Side-chain replacements in a minibinder against response regulator rcp1

The target was the response regulator rcp1 from Sporocytophaga.

Target sequence: MPEKKFNKVLLVDDDKINNYINLRLIRRIGLSEEIIVTNNGQEAITYLKKCDKNELPTLILLDINMPVMDGFEFLEEYEKLKVNTVERPMIVVLTTSTNTNDIKKVESSPIAAGYINKPLTEENLLGFIRRNASVV

Starting binder: NSSDADATFSILESIMRSLMAQFFIEMESDNLEEKNDFEELIRTIRETFYEKVDQNPGMTVKELIELALKILGLFKQFVEIMKKR

All structures and effects on binding described here were predicted by computation, and none was measured.

The first candidate carried I45W in the binder's second helix, where isoleucine had rested against target I17. It was predicted to bind far more weakly than its parent, the starting design. No reliable bound arrangement emerged, perhaps because tryptophan was too bulky for the site.

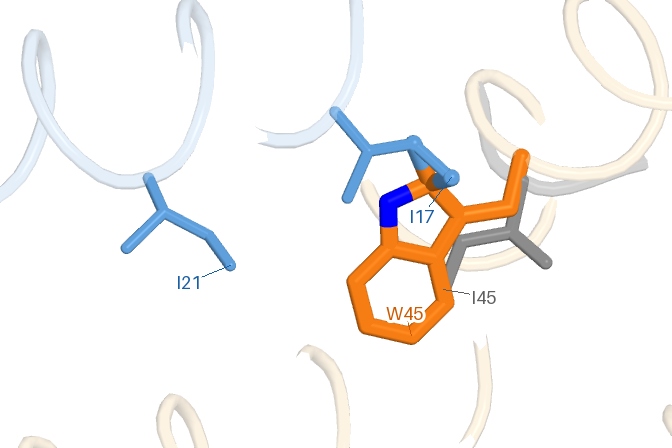
I45W beside target I17 and I21, with the old side chain gray, the new one orange and target residues blue. Throughout, dashed lines are the polar contacts of just the one model drawn; the description keeps to bonds found in a majority of the models.

T8V/S18A altered two first-helix residues that had no lasting contact with the target. Predicted binding was essentially unchanged, and the parent was kept. The new residues also stayed off the interface, which probably explained the indifference.

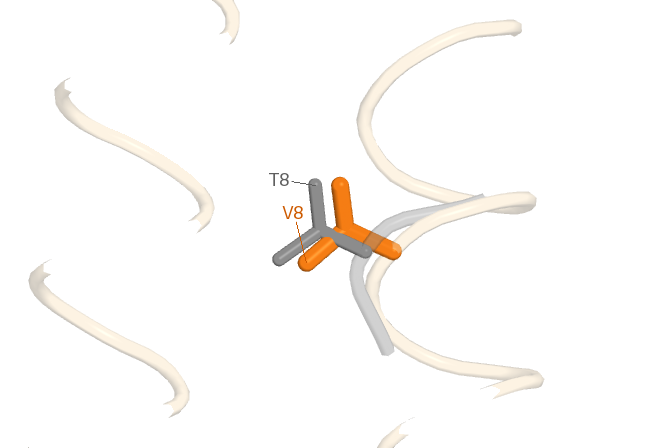
T8V, with no target residue near enough to draw.

L32P replaced a second-helix leucine that likewise lacked a stable target partner. It was expected neither to help nor to hurt. Proline gained no contact and, although it often disrupts helices, was apparently tolerated here.

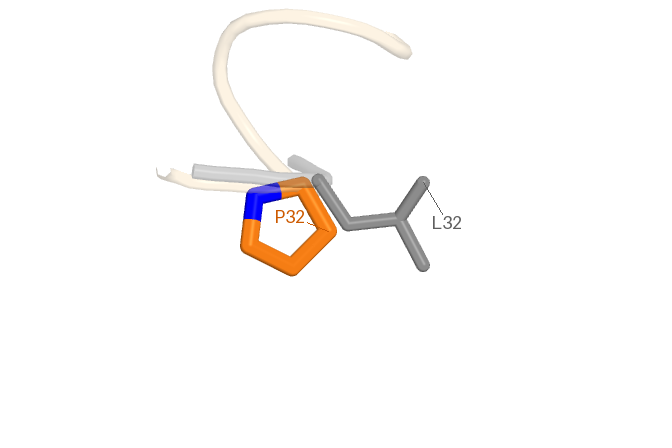
L32P, with no target residue in range.

In L41I/R85K, the original leucine lay against target Y20, while the terminal arginine touched target R28, hydrogen-bonded to its backbone and formed a salt bridge with target E122. The pair was expected to hurt. I41 reached both Y20 and I21 of the target, but K85 held no steady contact, and binder M82 left R28. Losing the arginine's interactions was a plausible cause, though neither replacement was tested alone.

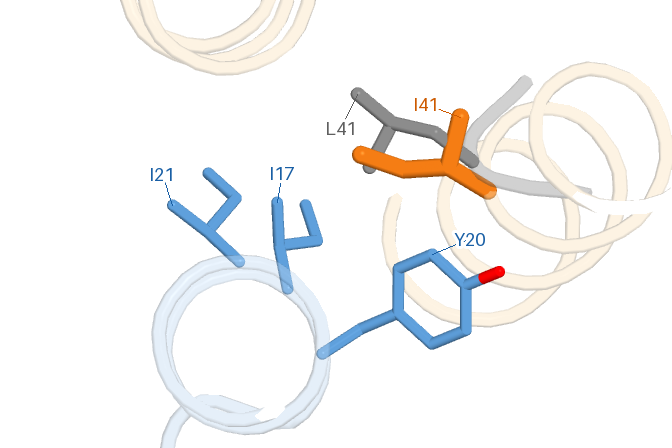
L41I with target I17, Y20 and I21.

E51D shortened a second-helix glutamate that formed a salt bridge with target K16. This candidate was predicted to bind about as well as the parent. The bridge vanished, as did binder M82's contact with target R28, while the backbones of binder I81 and K84 gained hydrogen bonds to R28. The bridge was presumably dispensable or compensated for.

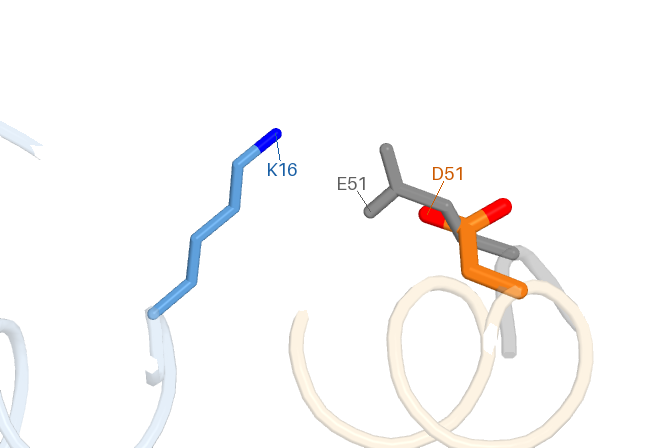
E51D near target K16.

L41E put a carboxylate in place of the leucine touching target Y20. Much weaker binding was predicted. The binder could not be placed with confidence, suggesting that burying a charge against this nonpolar surface was costly.

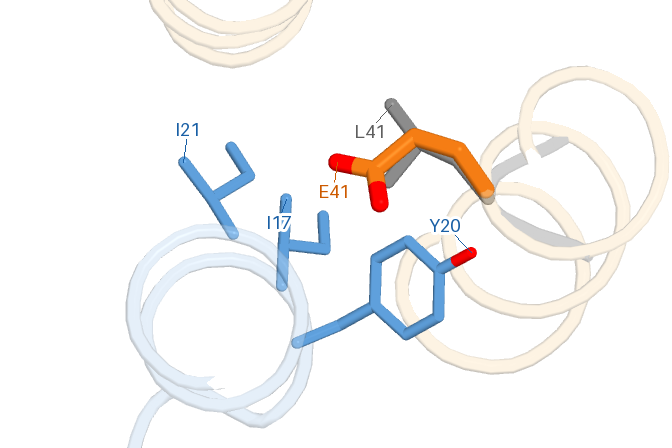
L41E laid onto the parent's pose, with target I17, Y20 and I21.

T48M lengthened a second-helix side chain that met target I17. The replacement was expected to hurt severely. It yielded no dependable complex, so contacts could not explain the result, though compact threonine may simply have fitted better.

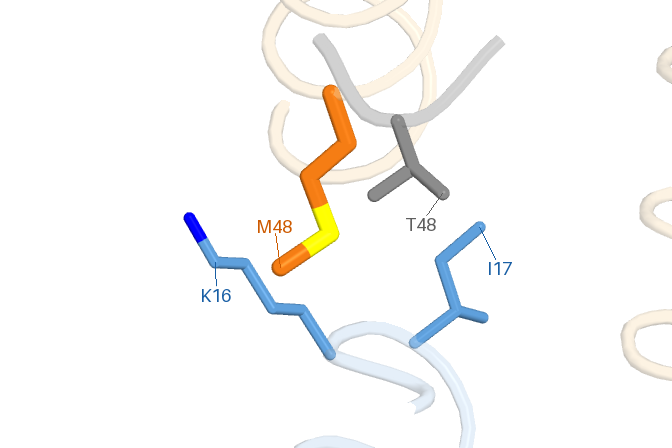
T48M beside target K16 and I17.

In the third helix, F78M replaced a ring lying against target Y20, I21 and R24. The candidate was predicted to bind more weakly. Methionine retained I21 and R24 but lost Y20, probably because a narrow, flexible chain could not cover the same surface.

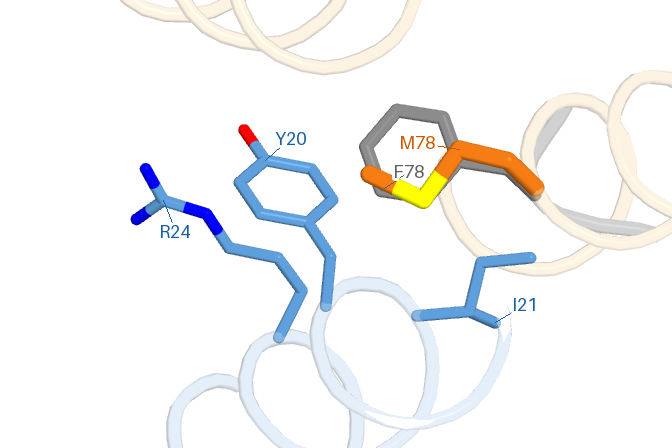
F78M with target Y20, I21 and R24.

I71L moved the branch point of a third-helix residue in contact with target I17. This was expected to hurt. Leucine only grazed I17, implying that shape mattered here as well as hydrophobicity.

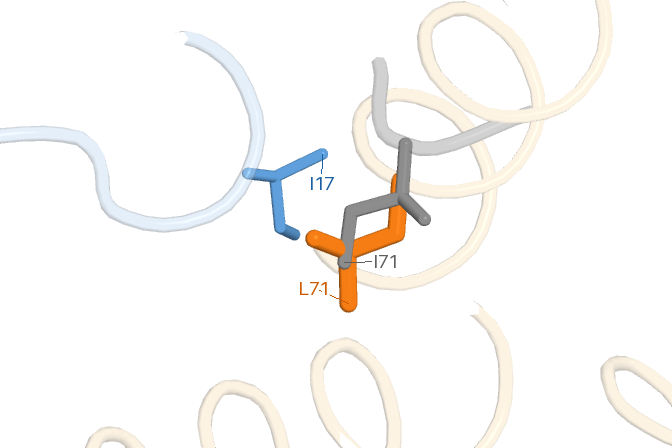
I71L next to target I17.

D37W/I81Y changed an aspartate that paired with target R24 and hydrogen-bonded through its backbone to target Y20, along with an isoleucine touching target L25. Little change in binding was predicted. W37 kept the backbone bond and leaned on R24, while Y81 kept L25 and added packing and hydrogen bonds with target R28. These gains may have offset the loss of the salt bridge and of binder M82's contact with R28.

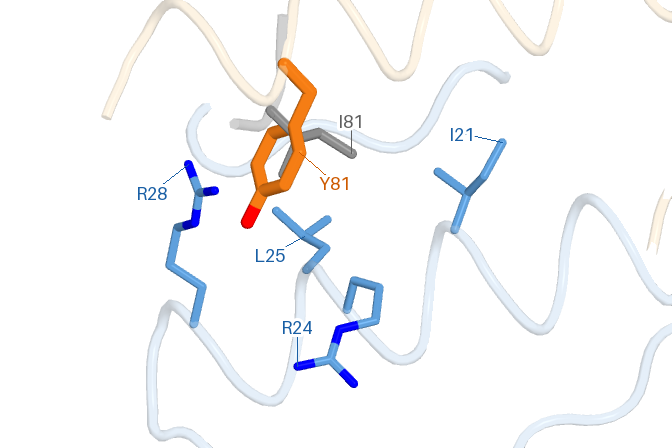
I81Y among target I21, R24, L25 and R28.

I45F introduced an aromatic ring where isoleucine met target I17. The candidate was predicted to bind far more weakly. As with tryptophan, no convincing pose was found, which supported the inference that this site had little spare room.

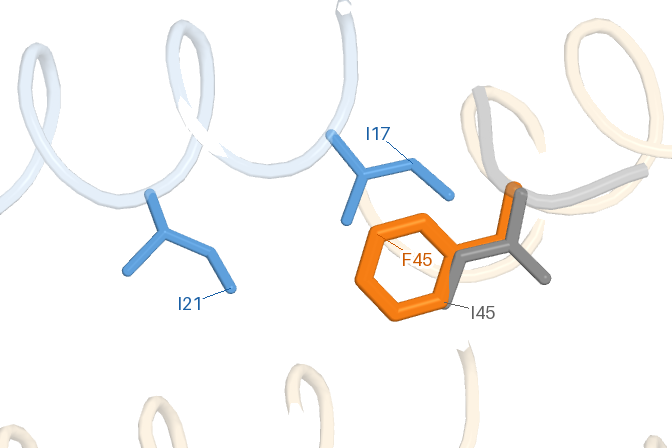
I45F with target I17 and I21.

D37Q/K84S removed two charges that had formed salt bridges with target R24 and E123, respectively. The candidate was predicted to bind more tightly and replaced the starting design as the parent. Q37 kept the backbone bond to target Y20 and lay against R24, which now paired with binder E40; S84 only brushed target E122. The new pairing may have suited R24 better, but the two replacements' contributions could not be separated.

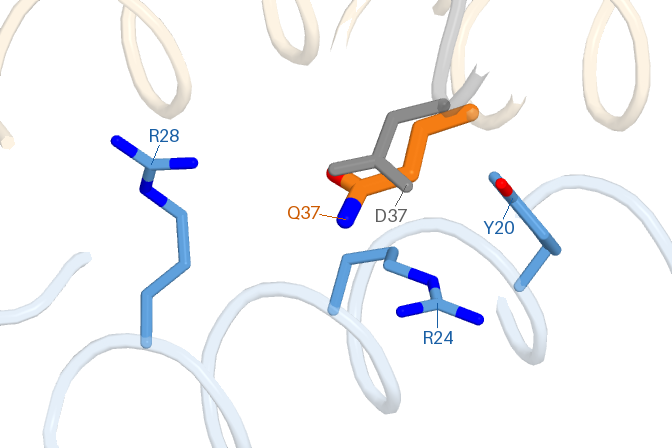
D37Q beside target Y20, R24 and R28.

T48Y/R85V replaced the threonine on target I17 and the terminal arginine, which in this parent only skimmed target R28. Together they were expected to hurt. Y48 touched target D15 and I17, and salt bridges appeared from binder E47 to target K16 and binder K70 to D15. However, V85 found no partner, binder E40 lost target R24, and binder M82 lost R28. Those losses, or added bulk at position 48, may have outweighed the gains.

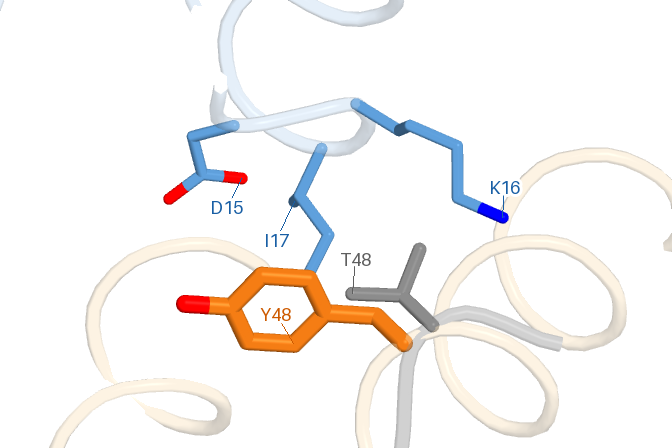
T48Y with target D15, K16 and I17.

Q37L/L74Y exchanged the glutamine at target Y20 and R24 and a third-helix leucine on target I17. Predicted binding stayed level with that of the parent. L37 preserved the glutamine's contacts, while Y74 hydrogen-bonded to target D15 and spread over I17, N18 and I21. Binder Q77 also bonded to the backbone of target L120. The contacts did not explain why this brought no benefit.

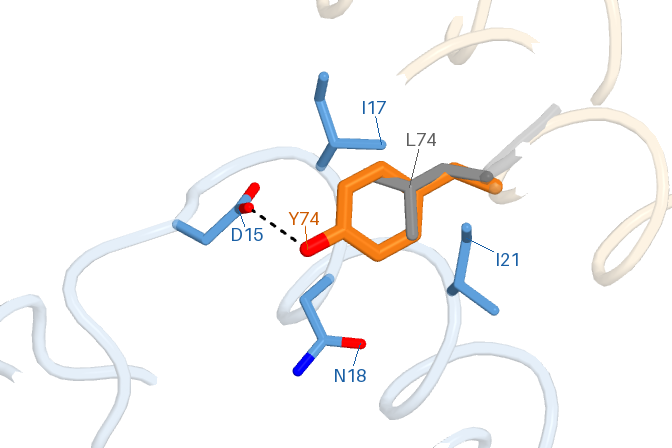
L74Y among target D15, I17, N18 and I21.

I81V/R85F altered the isoleucine on target L25 and the arginine at the edge of target R28. The combination was predicted to bind more weakly. V81 still met L25 and F85 lay against R28, but binder M82 lost its backbone hydrogen bond to R28. Either that loss or valine's smaller surface could have been responsible.

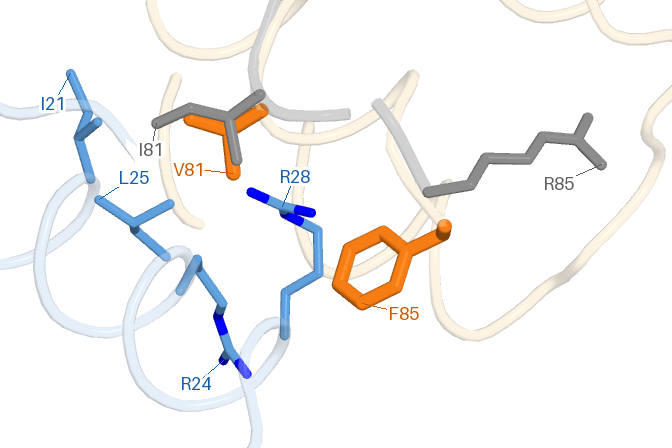
I81V/R85F with target I21, R24, L25 and R28.

S84N enlarged a third-helix serine that scarcely reached target E122. No appreciable effect was expected, and the parent was retained. Asparagine made no persistent contact, suggesting that this position contributed little directly.

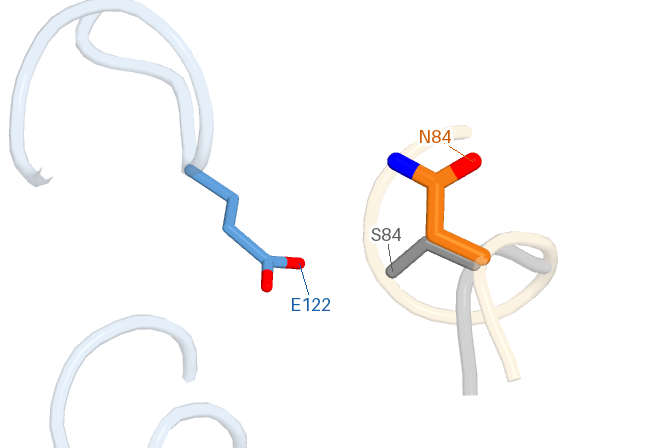
S84N near target E122.

L74K placed a positive charge where leucine touched target I17. It was expected to help, and this candidate became the parent. Lysine kept the I17 contact while adding a salt bridge to target D15 and a hydrogen bond to target N18; binder Q77 also bonded to the backbone of target L120. Its hydrocarbon stem and charged tip probably suited this boundary between nonpolar and polar surface, offering a charge pairing that tyrosine could not.

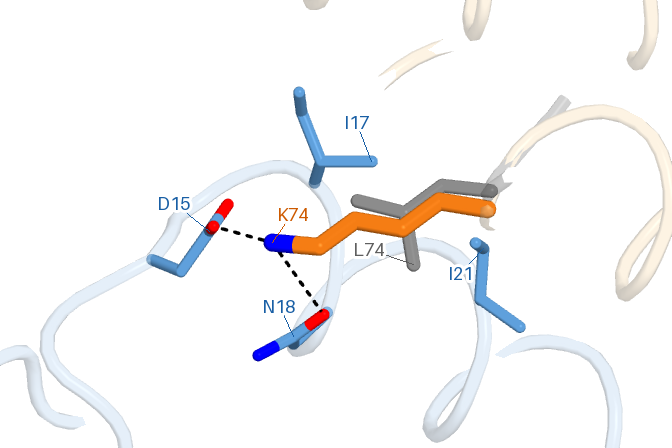
L74K among target D15, I17, N18 and I21.

I81M substituted a longer, unbranched chain for the isoleucine on target L25. The candidate was predicted to bind much like the parent and was not carried forward. Methionine touched target R24, L25 and R28, and its backbone bonded to R28, but binder Q77 lost target I21. The changes may have roughly cancelled.

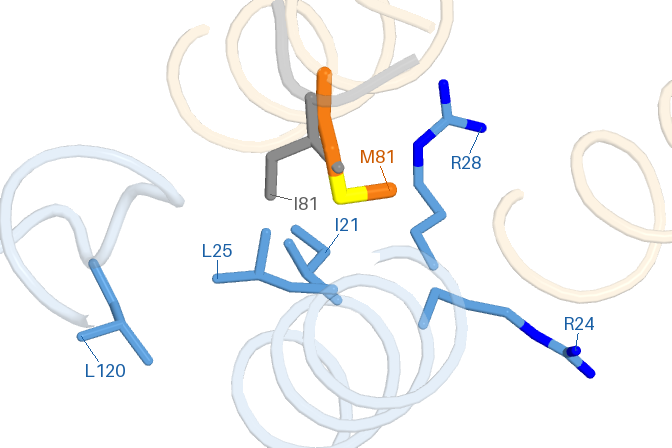
I81M with target I21, R24, L25, R28 and L120.

The best design overall carried D37Q/L74K/K84S. It had a confidently modelled interface and was predicted to bind more tightly than the starting binder.

Final binder: NSSDADATFSILESIMRSLMAQFFIEMESDNLEEKNQFEELIRTIRETFYEKVDQNPGMTVKELIELALKILGKFKQFVEIMKSR

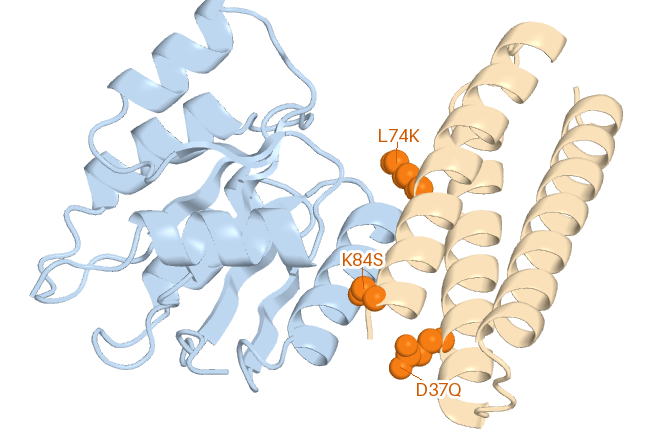
The final complex, with the target pale blue, the binder pale orange and the D37Q/L74K/K84S side chains as orange spheres.

Taken together, the predictions favored a binder whose second and third helices fitted closely over target I17, Y20, I21 and L25. Around I17, they favored compact, branched side chains at binder I45, T48 and I71, accompanied by T44, which was never varied. Binder L41 and aromatic F78 covered Y20, and position 81 covered L25 with isoleucine or methionine about equally well. At the polar margins, the predictions favored lysine at binder position 74, facing target D15 and N18, and the combination of Q37 and S84, with binder E40 pairing with target R24.

The replacements to avoid, by the same predictions, were above all aromatic rings at binder position 45, glutamate at 41 and methionine at 48. Smaller penalties accompanied F78M, I71L and every pair that removed R85, although that arginine's role was never isolated. Additional contacts did not by themselves improve predicted binding; the target appeared to reward a snug nonpolar center bordered by complementary charges.